Tuning an antibody against a Marinobacter beta flower protein

The starting design is an antibody Fv set against the strands and loops of a 4-fold beta flower domain-containing protein from Marinobacter, mostly through its heavy chain. All complexes here are modelled, and every binding outcome is a prediction drawn from them, not a measurement.

Target: MCNENTPAYDAQGKLIGYFDGEYFYTYEGQITHRIDGNEVYSVDLPNEYVANFENGVARDFGGSVLFQLN

Starting design: VH: EVQLQQSGADLVKPGASVKLSCTASGFTFINYKMHWVKQRPEQGLEWIGRIVPKVGDTKYDPKFQGKATITTDTSSNTAYLQLSSLTSEDTAVYYCASSQPIRGILRRYWGQGTSVTVSS VL: DIQMTQSPASLSASVGETVTITCRASGNINGNLAWYQQKQGKSPQLLVYSASTLADGVPSRFSGSGSGTQYSLKINSLQPEDFGSYYCQHSYGGLYTFGGGTKLEIK

Structure prediction before any mutation:
């Protein structure tokens, strides 16, 4: 697991931000998600569990990729 | 221009508490982790802990659990470090630092440090 | 907790020499390693992050390398402004731990 400034991409491979091992930041530097183990939480709605994080991929419950590290 | 302005030096008695401040300007305060770092005279750096102001999420080095409390006041763009039950081991310079990953570049900004002296 | 062992604790060198400072982590930190420079009386400054990425504005004579548990900072062709203290720091697992530091002195 890379961190501190790991590039993150959408499902189409477009760079959309960075992961620091705990938080996802947009490309412009805005923090939007917290990653806690295998769970992804929205920081705009604290404690709202919005996706699963497995094998470097954050996937919501509808199957859409929020971000991926590879 | 990013600046972290720390509060002035403190001389305090053993057993007391002190609350240090770190006021940010030139960036969006709530978006970035704020760290506190200790450096005893002629010694190395020790990480105390960090806060994510947007959510109030804190983590501490286990060595500082119960000693240090990190808080923020987002209306004044200020982070605080409170140290309790002071002893001579707490005599040190304390730094705040902000970690900012923007557009593929990680930058870290440091305050000027605050000297705390715990006198007998 | 993952501990950092930094060596040497002190090092004397002349301007123009090349030096290497090392850090060993007690467990795999997967490249989550930063290097800092601190000049006497000043705040620390970031030199390297993610093991090998130079921070903005850092001269190319500095380079970081390593993976797993073993990491190095190399300073080619030392300049007078390079003397001071150097620290590694891991950031693995959301905890941050500094190495013991290396004092680099002019010979």
């Amino acid at each position: 697991m890379c961190n501190e400034n790991t590039p993150a991409y959408d499902a189409q491979g477009k760079l959309i931000g960075y992961f620091d091992g705990e938080y996802f930041y947009t490309y412009e530097g805005q923090i939007t998600h917290r990653i806690d183990g295998n769970e992804v939480y929205s920081v705009d709605l604290p404690n709202e569990y919005v996706a699963n994080f497995e094998n470097g991929v954050a996937r919501d419950f509808g199957g859409s990729v929020l971000f991926q590290l590879n | 221009e990013v600046q972290l302005q720390q509060s002035g030096a403190d001389l305090v008695k053993p057993g007391a508490s002190v609350k240090l401040s770190c006021t940010a300007s030139g960036f969006t305060f709530i978006n970035y982790k704020m760290h506190w770092v200790k450096q005893r005279p002629e010694q190395g750096l020790e990480w105390i802990g960090r806060i994510v102001p947007k959510v109030g999420d804190t983590k501490y080095d286990p060595k500082f659990q119960g000693k240090a409390t990190i808080t923020t006041d987002t209306s004044s763009n200020t982070a605080y470090l409170q140290l309790s039950s002071l002893t001579s081991e707490d005599t040190a310079v304390y730094y705040c630092a902000s970690s900012q990953p923007i557009r593929g570049i990680l930058r870290r900004y440091w305050g000027q440090g605050t000297s705390v002296t715990v006198s007998s | 907790d993952i501990q950092m062992t930094q060596s040497p604790a002190s090092l004397s060198a002349s301007v123009g020499e090349t030096v290497t400072i090392t850090c060993r982590a007690s467990g795999n930190i997967n490249g989550n390693l930063a290097w800092y420079q601190q000049k006497q009386g000043k705040s620390p400054q970031l030199l390297v992050y993610s093991a090998s990425t130079l921070a903005d504005g850092v001269p190319s004579r500095f380079s970081g390398s390593g993976s797993g548990t073993q990491y190095s900072l190399k300073i080619n062709s030392l300049q007078p402004e390079d003397f001071g203290s150097y620290y590694c720091q891991h950031s693995y697992g959301g905890l941050y731990t500094f190495g013991g530091g290396t004092k680099l002195e002019i010979k």

Binder residues carry H: or L: for the heavy or light chain, numbered sequentially along each; target residues have no prefix. H:Lys33, H:Arg50 and H:Lys59 face the acidic patch of Asp20 and Glu22, while CDR-H2 covers Tyr23, Ile31 and Val43. CDR-H1 and CDR-H3 follow Tyr25 through Gln30, and the light chain meets the target's N-terminus. Each trial is compared with the template, the best design so far.

Trial 1 changes H:valine 55 to tryptophan in CDR-H2, and the modelled interaction gets weaker. Valine rests on Tyr23 and Val43. Tryptophan keeps Val43 but trades Tyr23 for Arg34, and H:Lys54 slips off Ile31, suggesting that the ring is too bulky here.

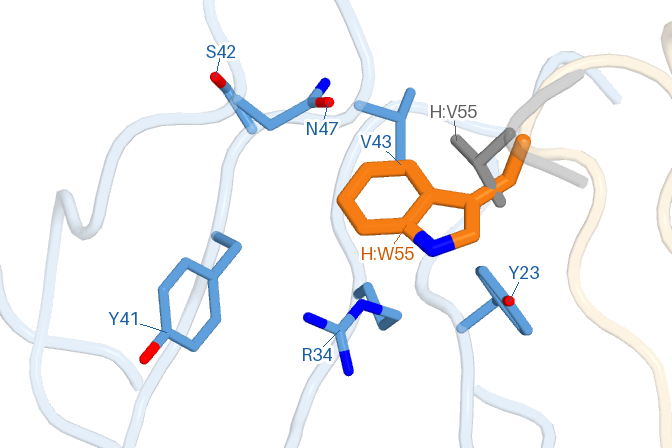
H:valine 55 to tryptophan near Tyr23, Arg34 and Val43, with the old side chain gray, the new one orange and target residues blue. Only one of the repeated predictions is pictured each time, with dashes for its possible hydrogen bonds; the description keeps to bonds found in a majority of the models.

Trial 2, H:valine 52 to aspartate in the same loop, is strongly disfavored by the calculation. Valine lies against Tyr23, whereas the variant cannot be placed reliably. Burying a carboxylate against an aromatic ring, near an acidic patch, is probably costly.

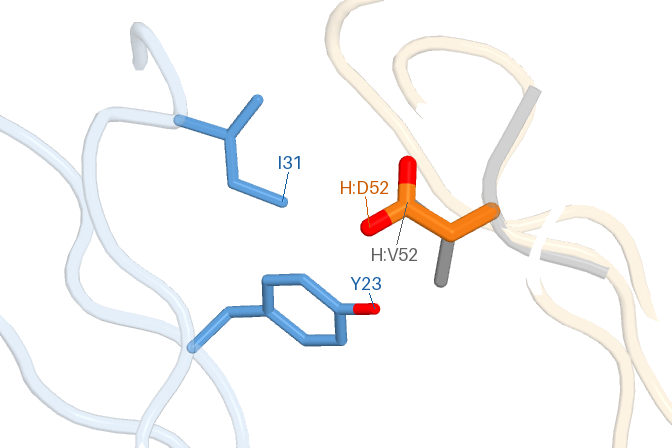
H:valine 52 to aspartate, overlaid on the template's pose, beside Tyr23 and Ile31.

In trial 3, L:serine 91 to asparagine in CDR-L3 is predicted to be neutral. Either small polar side chain touches Glu4 and hydrogen-bonds to it. The template keeps serine.

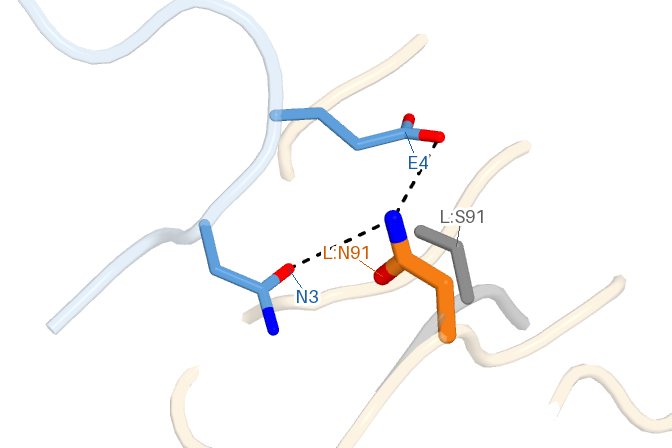
L:serine 91 to asparagine beside Asn3 and Glu4.

Trial 4 pairs H:isoleucine 105 to valine in CDR-H3 with L:glycine 94 to proline in CDR-L3. Predicted binding hardly moves, and neither is kept. Both positions are peripheral: valine grazes Asn5 as isoleucine does, and proline gives up a faint touch on Glu22. The H:Lys54 packing on Ile31 and the H:Lys59 salt bridge to Glu22 disappear without evident net cost.

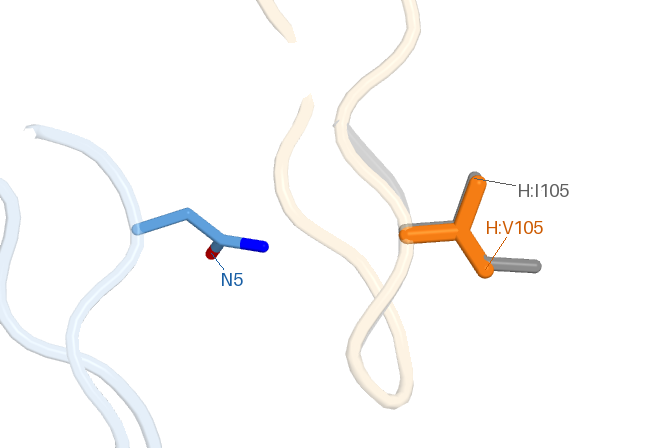
H:isoleucine 105 to valine near Asn5.

Trial 5 combines H:arginine 103 to glycine and H:isoleucine 105 to arginine in CDR-H3, and is expected to reduce affinity. Glycine preserves the backbone hydrogen bond to Tyr27 but loses the packing on Tyr27 and Glu28 and the salt bridge to Glu28. The new arginine only brushes Asn5. Lost packing is a plausible cause, though the changes are not separated.

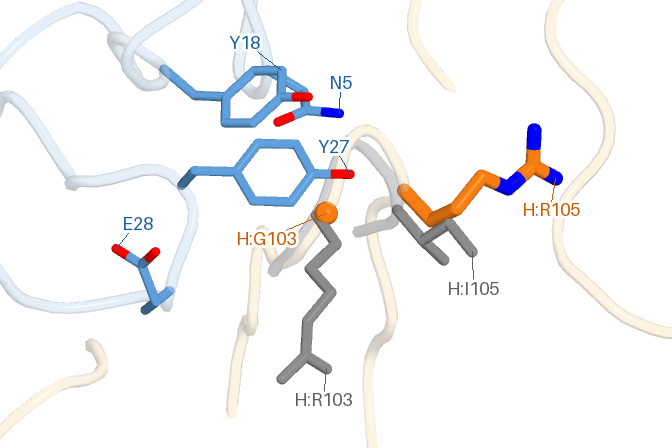
H:arginine 103 to glycine and H:isoleucine 105 to arginine, with Asn5, Tyr27 and Glu28.

Trial 6 takes H:aspartate 57 to phenylalanine in CDR-H2, leaving the modelled interaction about as strong. A hydrogen bond to Tyr23 gives way to packing on Arg34, while H:Gln100 takes over contacts with Tyr25 and Gly29 from CDR-H1. The exchanges appear to balance, and aspartate stays.

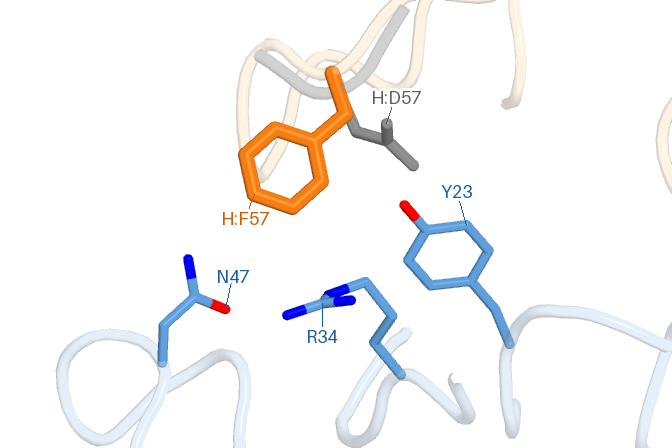
H:aspartate 57 to phenylalanine with Tyr23 and Arg34.

Trial 7, H:arginine 108 to asparagine in CDR-H3, is favored by the calculation. The salt bridge to Glu4 is replaced by a hydrogen bond to the Met1 backbone, and the pose shifts. Met1 now nestles against H:His35 and the framework residues H:Val37 and H:Trp47. The shorter side chain seems to admit the target's N-terminus between the variable domains, where methionine finds hydrophobic shelter. This becomes the template.

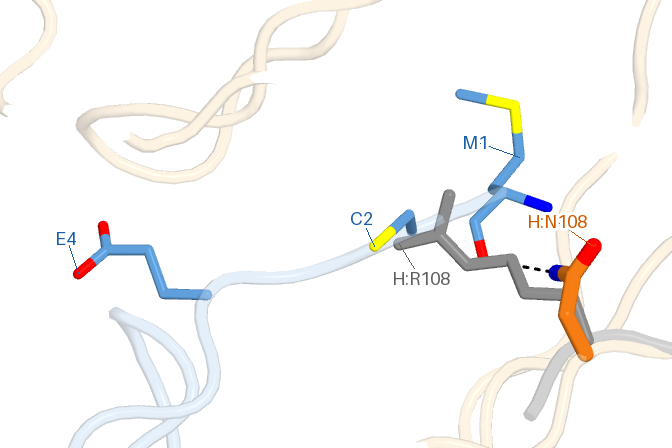
H:arginine 108 to asparagine with Met1, Cys2 and Glu4.

With trial 8, H:lysine 33 to phenylalanine in CDR-H1, the modelled interaction gets much weaker. Lysine bridges Asp20 and Glu22 while lying against Tyr23; the variant has no dependable pose. An uncharged ring cannot pair with those carboxylates, which likely explains the loss.

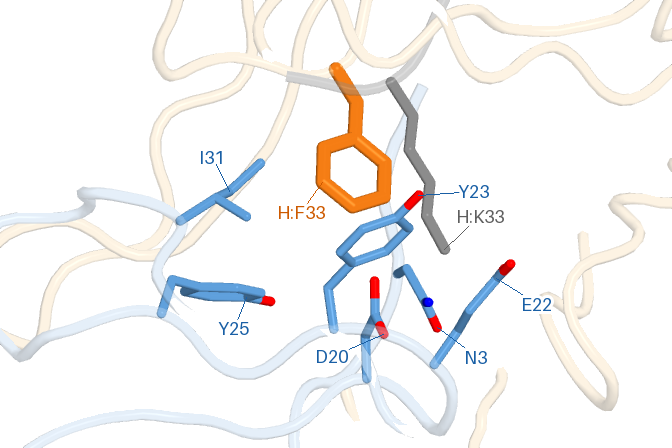
H:lysine 33 to phenylalanine with Asp20, Glu22 and Tyr23.

Trial 9 joins H:valine 52 to leucine with H:arginine 103 to glycine, and is predicted to be deleterious. Leucine keeps Tyr23 and reaches Ile31, but nearby H:Val55 loses Val43. Glycine again holds Tyr27 only through backbone bonding. Crowding in CDR-H2, lost packing in CDR-H3, or both could be responsible.

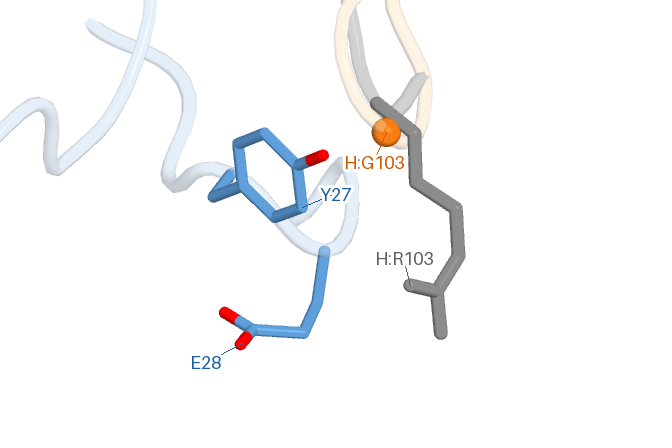
H:arginine 103 to glycine beside Tyr27 and Glu28.

The calculation disfavors trial 10, L:serine 91 to threonine. In the shifted pose, serine hydrogen-bonds to the backbone of Cys2 and Glu4 and sits against Asn3. Threonine merely skims Glu4, and L:Gln89 loses its bond to Cys2. The extra methyl group may crowd the N-terminal segment.

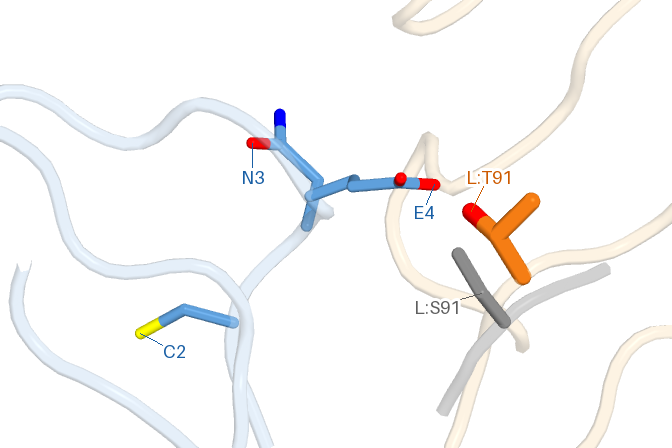
L:serine 91 to threonine with Cys2, Asn3 and Glu4.

Trial 11 changes H:lysine 54 to leucine in CDR-H2 and H:arginine 103 to leucine, which together are expected to reduce affinity. The leucines preserve the packing, on Ile31 and Val43 at position 54 and on Tyr27 and Glu28 at position 103. The salt bridges to Asp44 and Glu28 go, but this trial alone cannot say which matters.

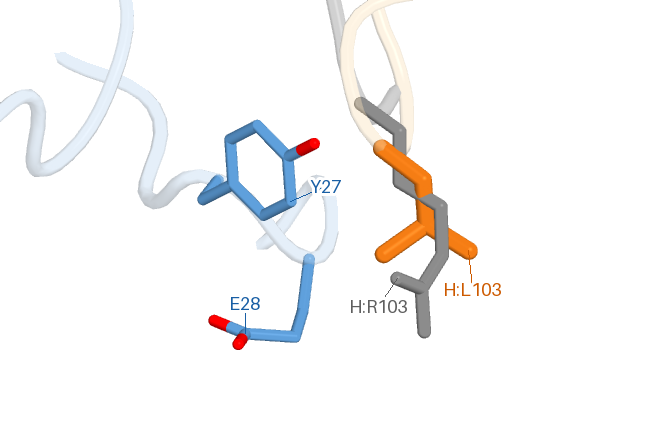
H:arginine 103 to leucine beside Tyr27 and Glu28.

Trial 12, H:lysine 33 to arginine with H:serine 98 to proline at the base of CDR-H3, is predicted to be severely deleterious. No trustworthy pose emerges. Arginine may fit the acidic patch poorly despite its charge, and proline could distort the loop where serine lightly touches Met1.

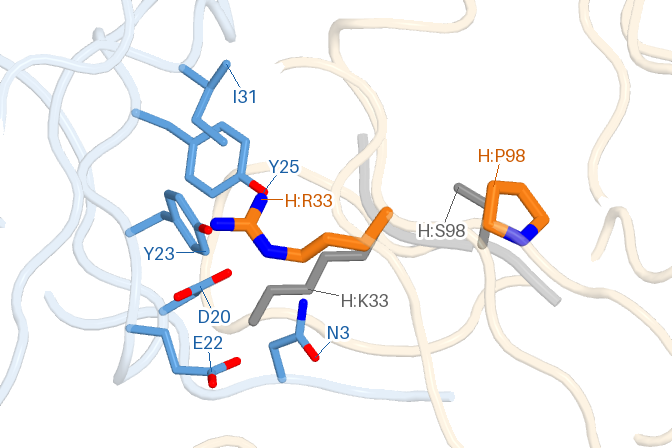
H:lysine 33 to arginine and H:serine 98 to proline, overlaid on the template's pose, with Asn3, Asp20, Glu22 and Tyr23.

In trial 13, H:isoleucine 102 to histidine in CDR-H3 makes little difference to the calculation. Isoleucine only skirts Tyr27, Glu28 and Gly29, whereas histidine leans on Glu28 and bonds to its backbone. Contacts around Met1 and Cys2 are reshuffled, perhaps cancelling that gain. The template stands.

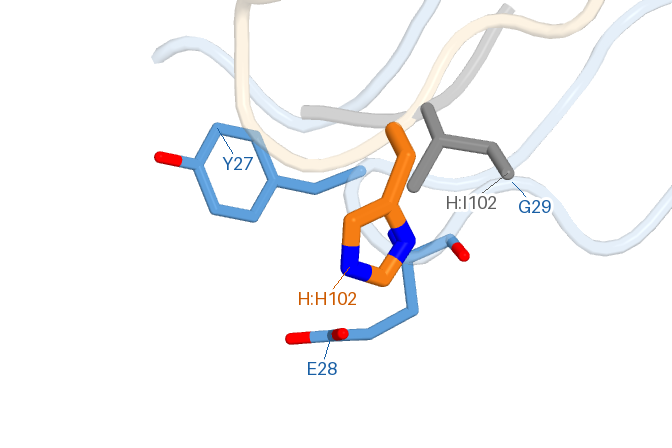
H:isoleucine 102 to histidine with Tyr27, Glu28 and Gly29.

Trial 14 turns H:asparagine 31 to isoleucine in CDR-H1, and the modelled interaction weakens. Asparagine hydrogen-bonds to the backbone of Gly29 and Ile31 and packs against Gln30 and Ile31. Isoleucine has no polar side-chain group and makes only glancing contact, so this stretch of backbone seems to prefer a polar partner.

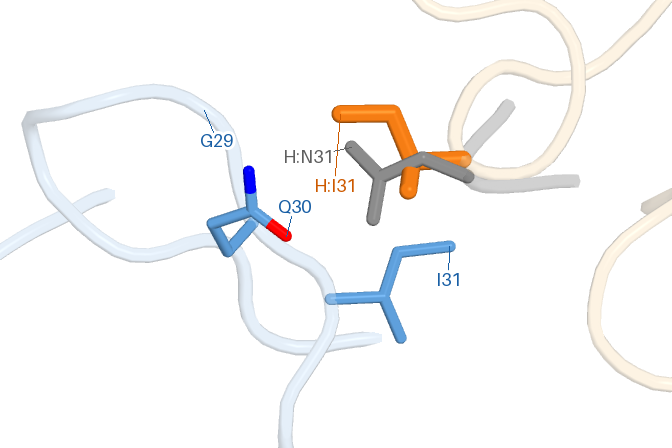
H:asparagine 31 to isoleucine with Gly29, Gln30 and Ile31.

Trial 15 makes H:lysine 33 to arginine alone, and is disfavored by the calculation. Arginine keeps Asp20 but loses Glu22 and Tyr23, and H:Asn31 lets go of Gly29 and Ile31. Shape evidently matters as well as charge. The drop is milder than in trial 12, implying that proline added to the damage there.

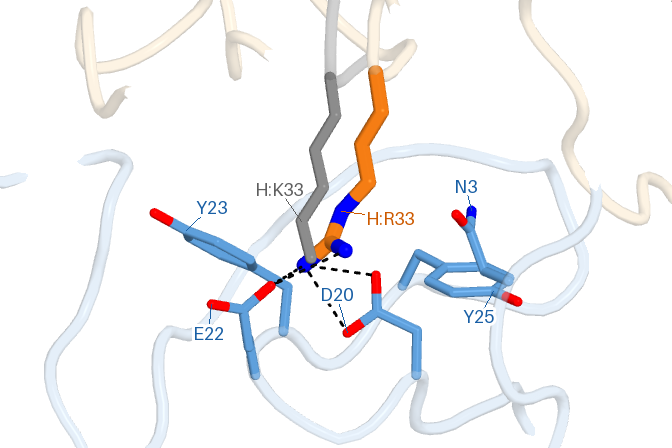
H:lysine 33 to arginine with Asp20, Glu22 and Tyr23.

Trial 16 makes H:arginine 103 to leucine alone, and is expected to enhance affinity. The Glu28 salt bridge goes, but leucine retains the packing that glycine lacks and adds backbone hydrogen bonding to Tyr27. Nearby, H:Pro101 settles on Tyr18. Nonpolar bulk appears more useful here than charge, which points to the lysine 54 change as the liability in trial 11. The template takes the leucine.

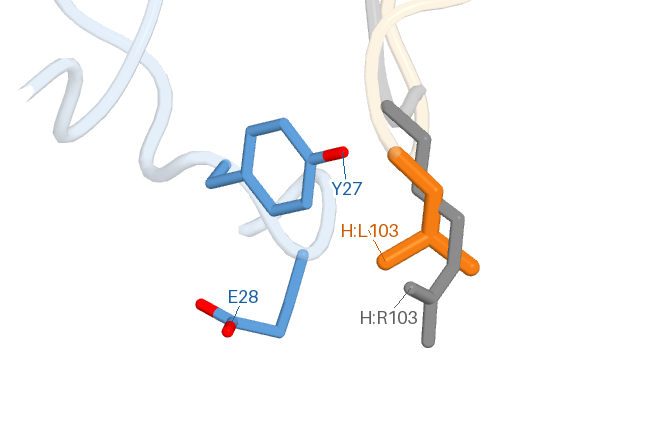
H:arginine 103 to leucine against Tyr27 and Glu28.

Trial 17 couples H:tyrosine 32 to histidine in CDR-H1 with H:isoleucine 102 to alanine, and the modelled interaction gets stronger. Histidine gives up tyrosine's hold on Tyr25 and Gly29, and alanine remains marginal. Meanwhile H:Gln100 packs on Gly29 and bonds to its backbone, and H:Lys54 bonds to the Ile31 backbone. Smaller side chains may let the loops settle, but the contacts do not clearly explain the gain or assign it to either change. Both are kept.

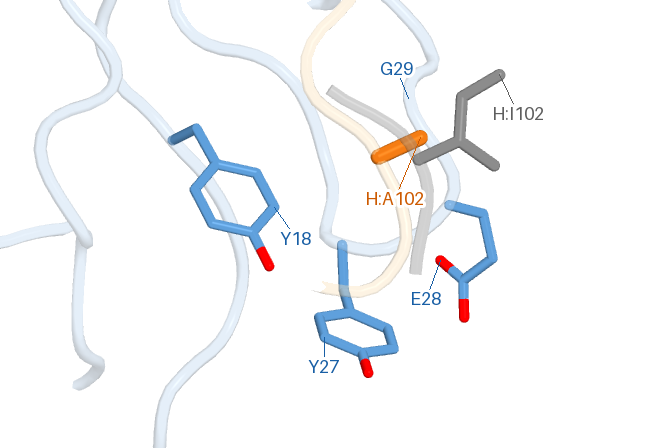
H:isoleucine 102 to alanine with Tyr18, Tyr27, Glu28 and Gly29.

This design is the best overall, carrying H:His32, H:Ala102, H:Leu103 and H:Asn108. The calculation favors it greatly over the start and models its interface with confidence.

Final design: VH: EVQLQQSGADLVKPGASVKLSCTASGFTFINHKMHWVKQRPEQGLEWIGRIVPKVGDTKYDPKFQGKATITTDTSSNTAYLQLSSLTSEDTAVYYCASSQPALGILRNYWGQGTSVTVSS VL: DIQMTQSPASLSASVGETVTITCRASGNINGNLAWYQQKQGKSPQLLVYSASTLADGVPSRFSGSGSGTQYSLKINSLQPEDFGSYYCQHSYGGLYTFGGGTKLEIK

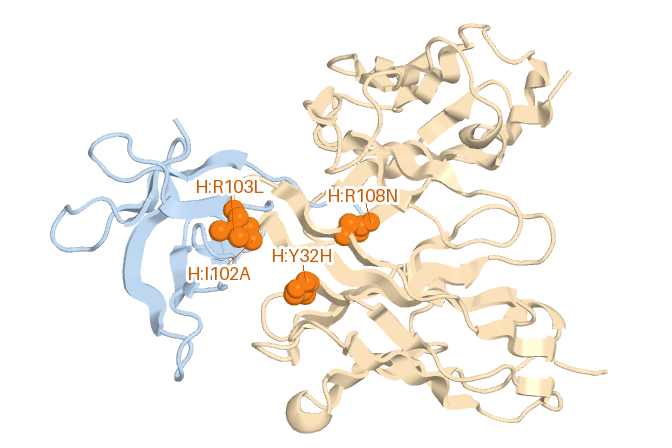
The final complex, with the target pale blue, the binder pale orange and side chains that differ from the start as orange spheres.

Against this target, the predictions favor positive charge at Asp20 and Glu22, specifically lysine at H:33, accompanied by H:Arg50 and H:Lys59. Tyr23 and Val43 suit compact hydrophobic partners, H:Val52 and H:Val55, with lysine retained at H:54 beside Ile31. The backbone from Gly29 to Ile31 suits polar partners such as H:Asn31 and H:Gln100, while Tyr27 suits leucine at H:103, which offers both packing and backbone bonding. Asparagine at H:108 and serine at L:91 appear to leave room for Met1 and Cys2 between the variable domains, although that fit may depend on the target chain really beginning at Met1.

The predictions argue against phenylalanine or arginine at H:33, an acid at H:52, a large ring at H:55, isoleucine at H:31 and threonine at L:91, and probably against leucine at H:54, proline at H:98 and glycine at H:103. Nor do they reward pairing every target acid with a positive charge: designs that give up the salt bridges to Glu4 and Glu28 are predicted to bind better.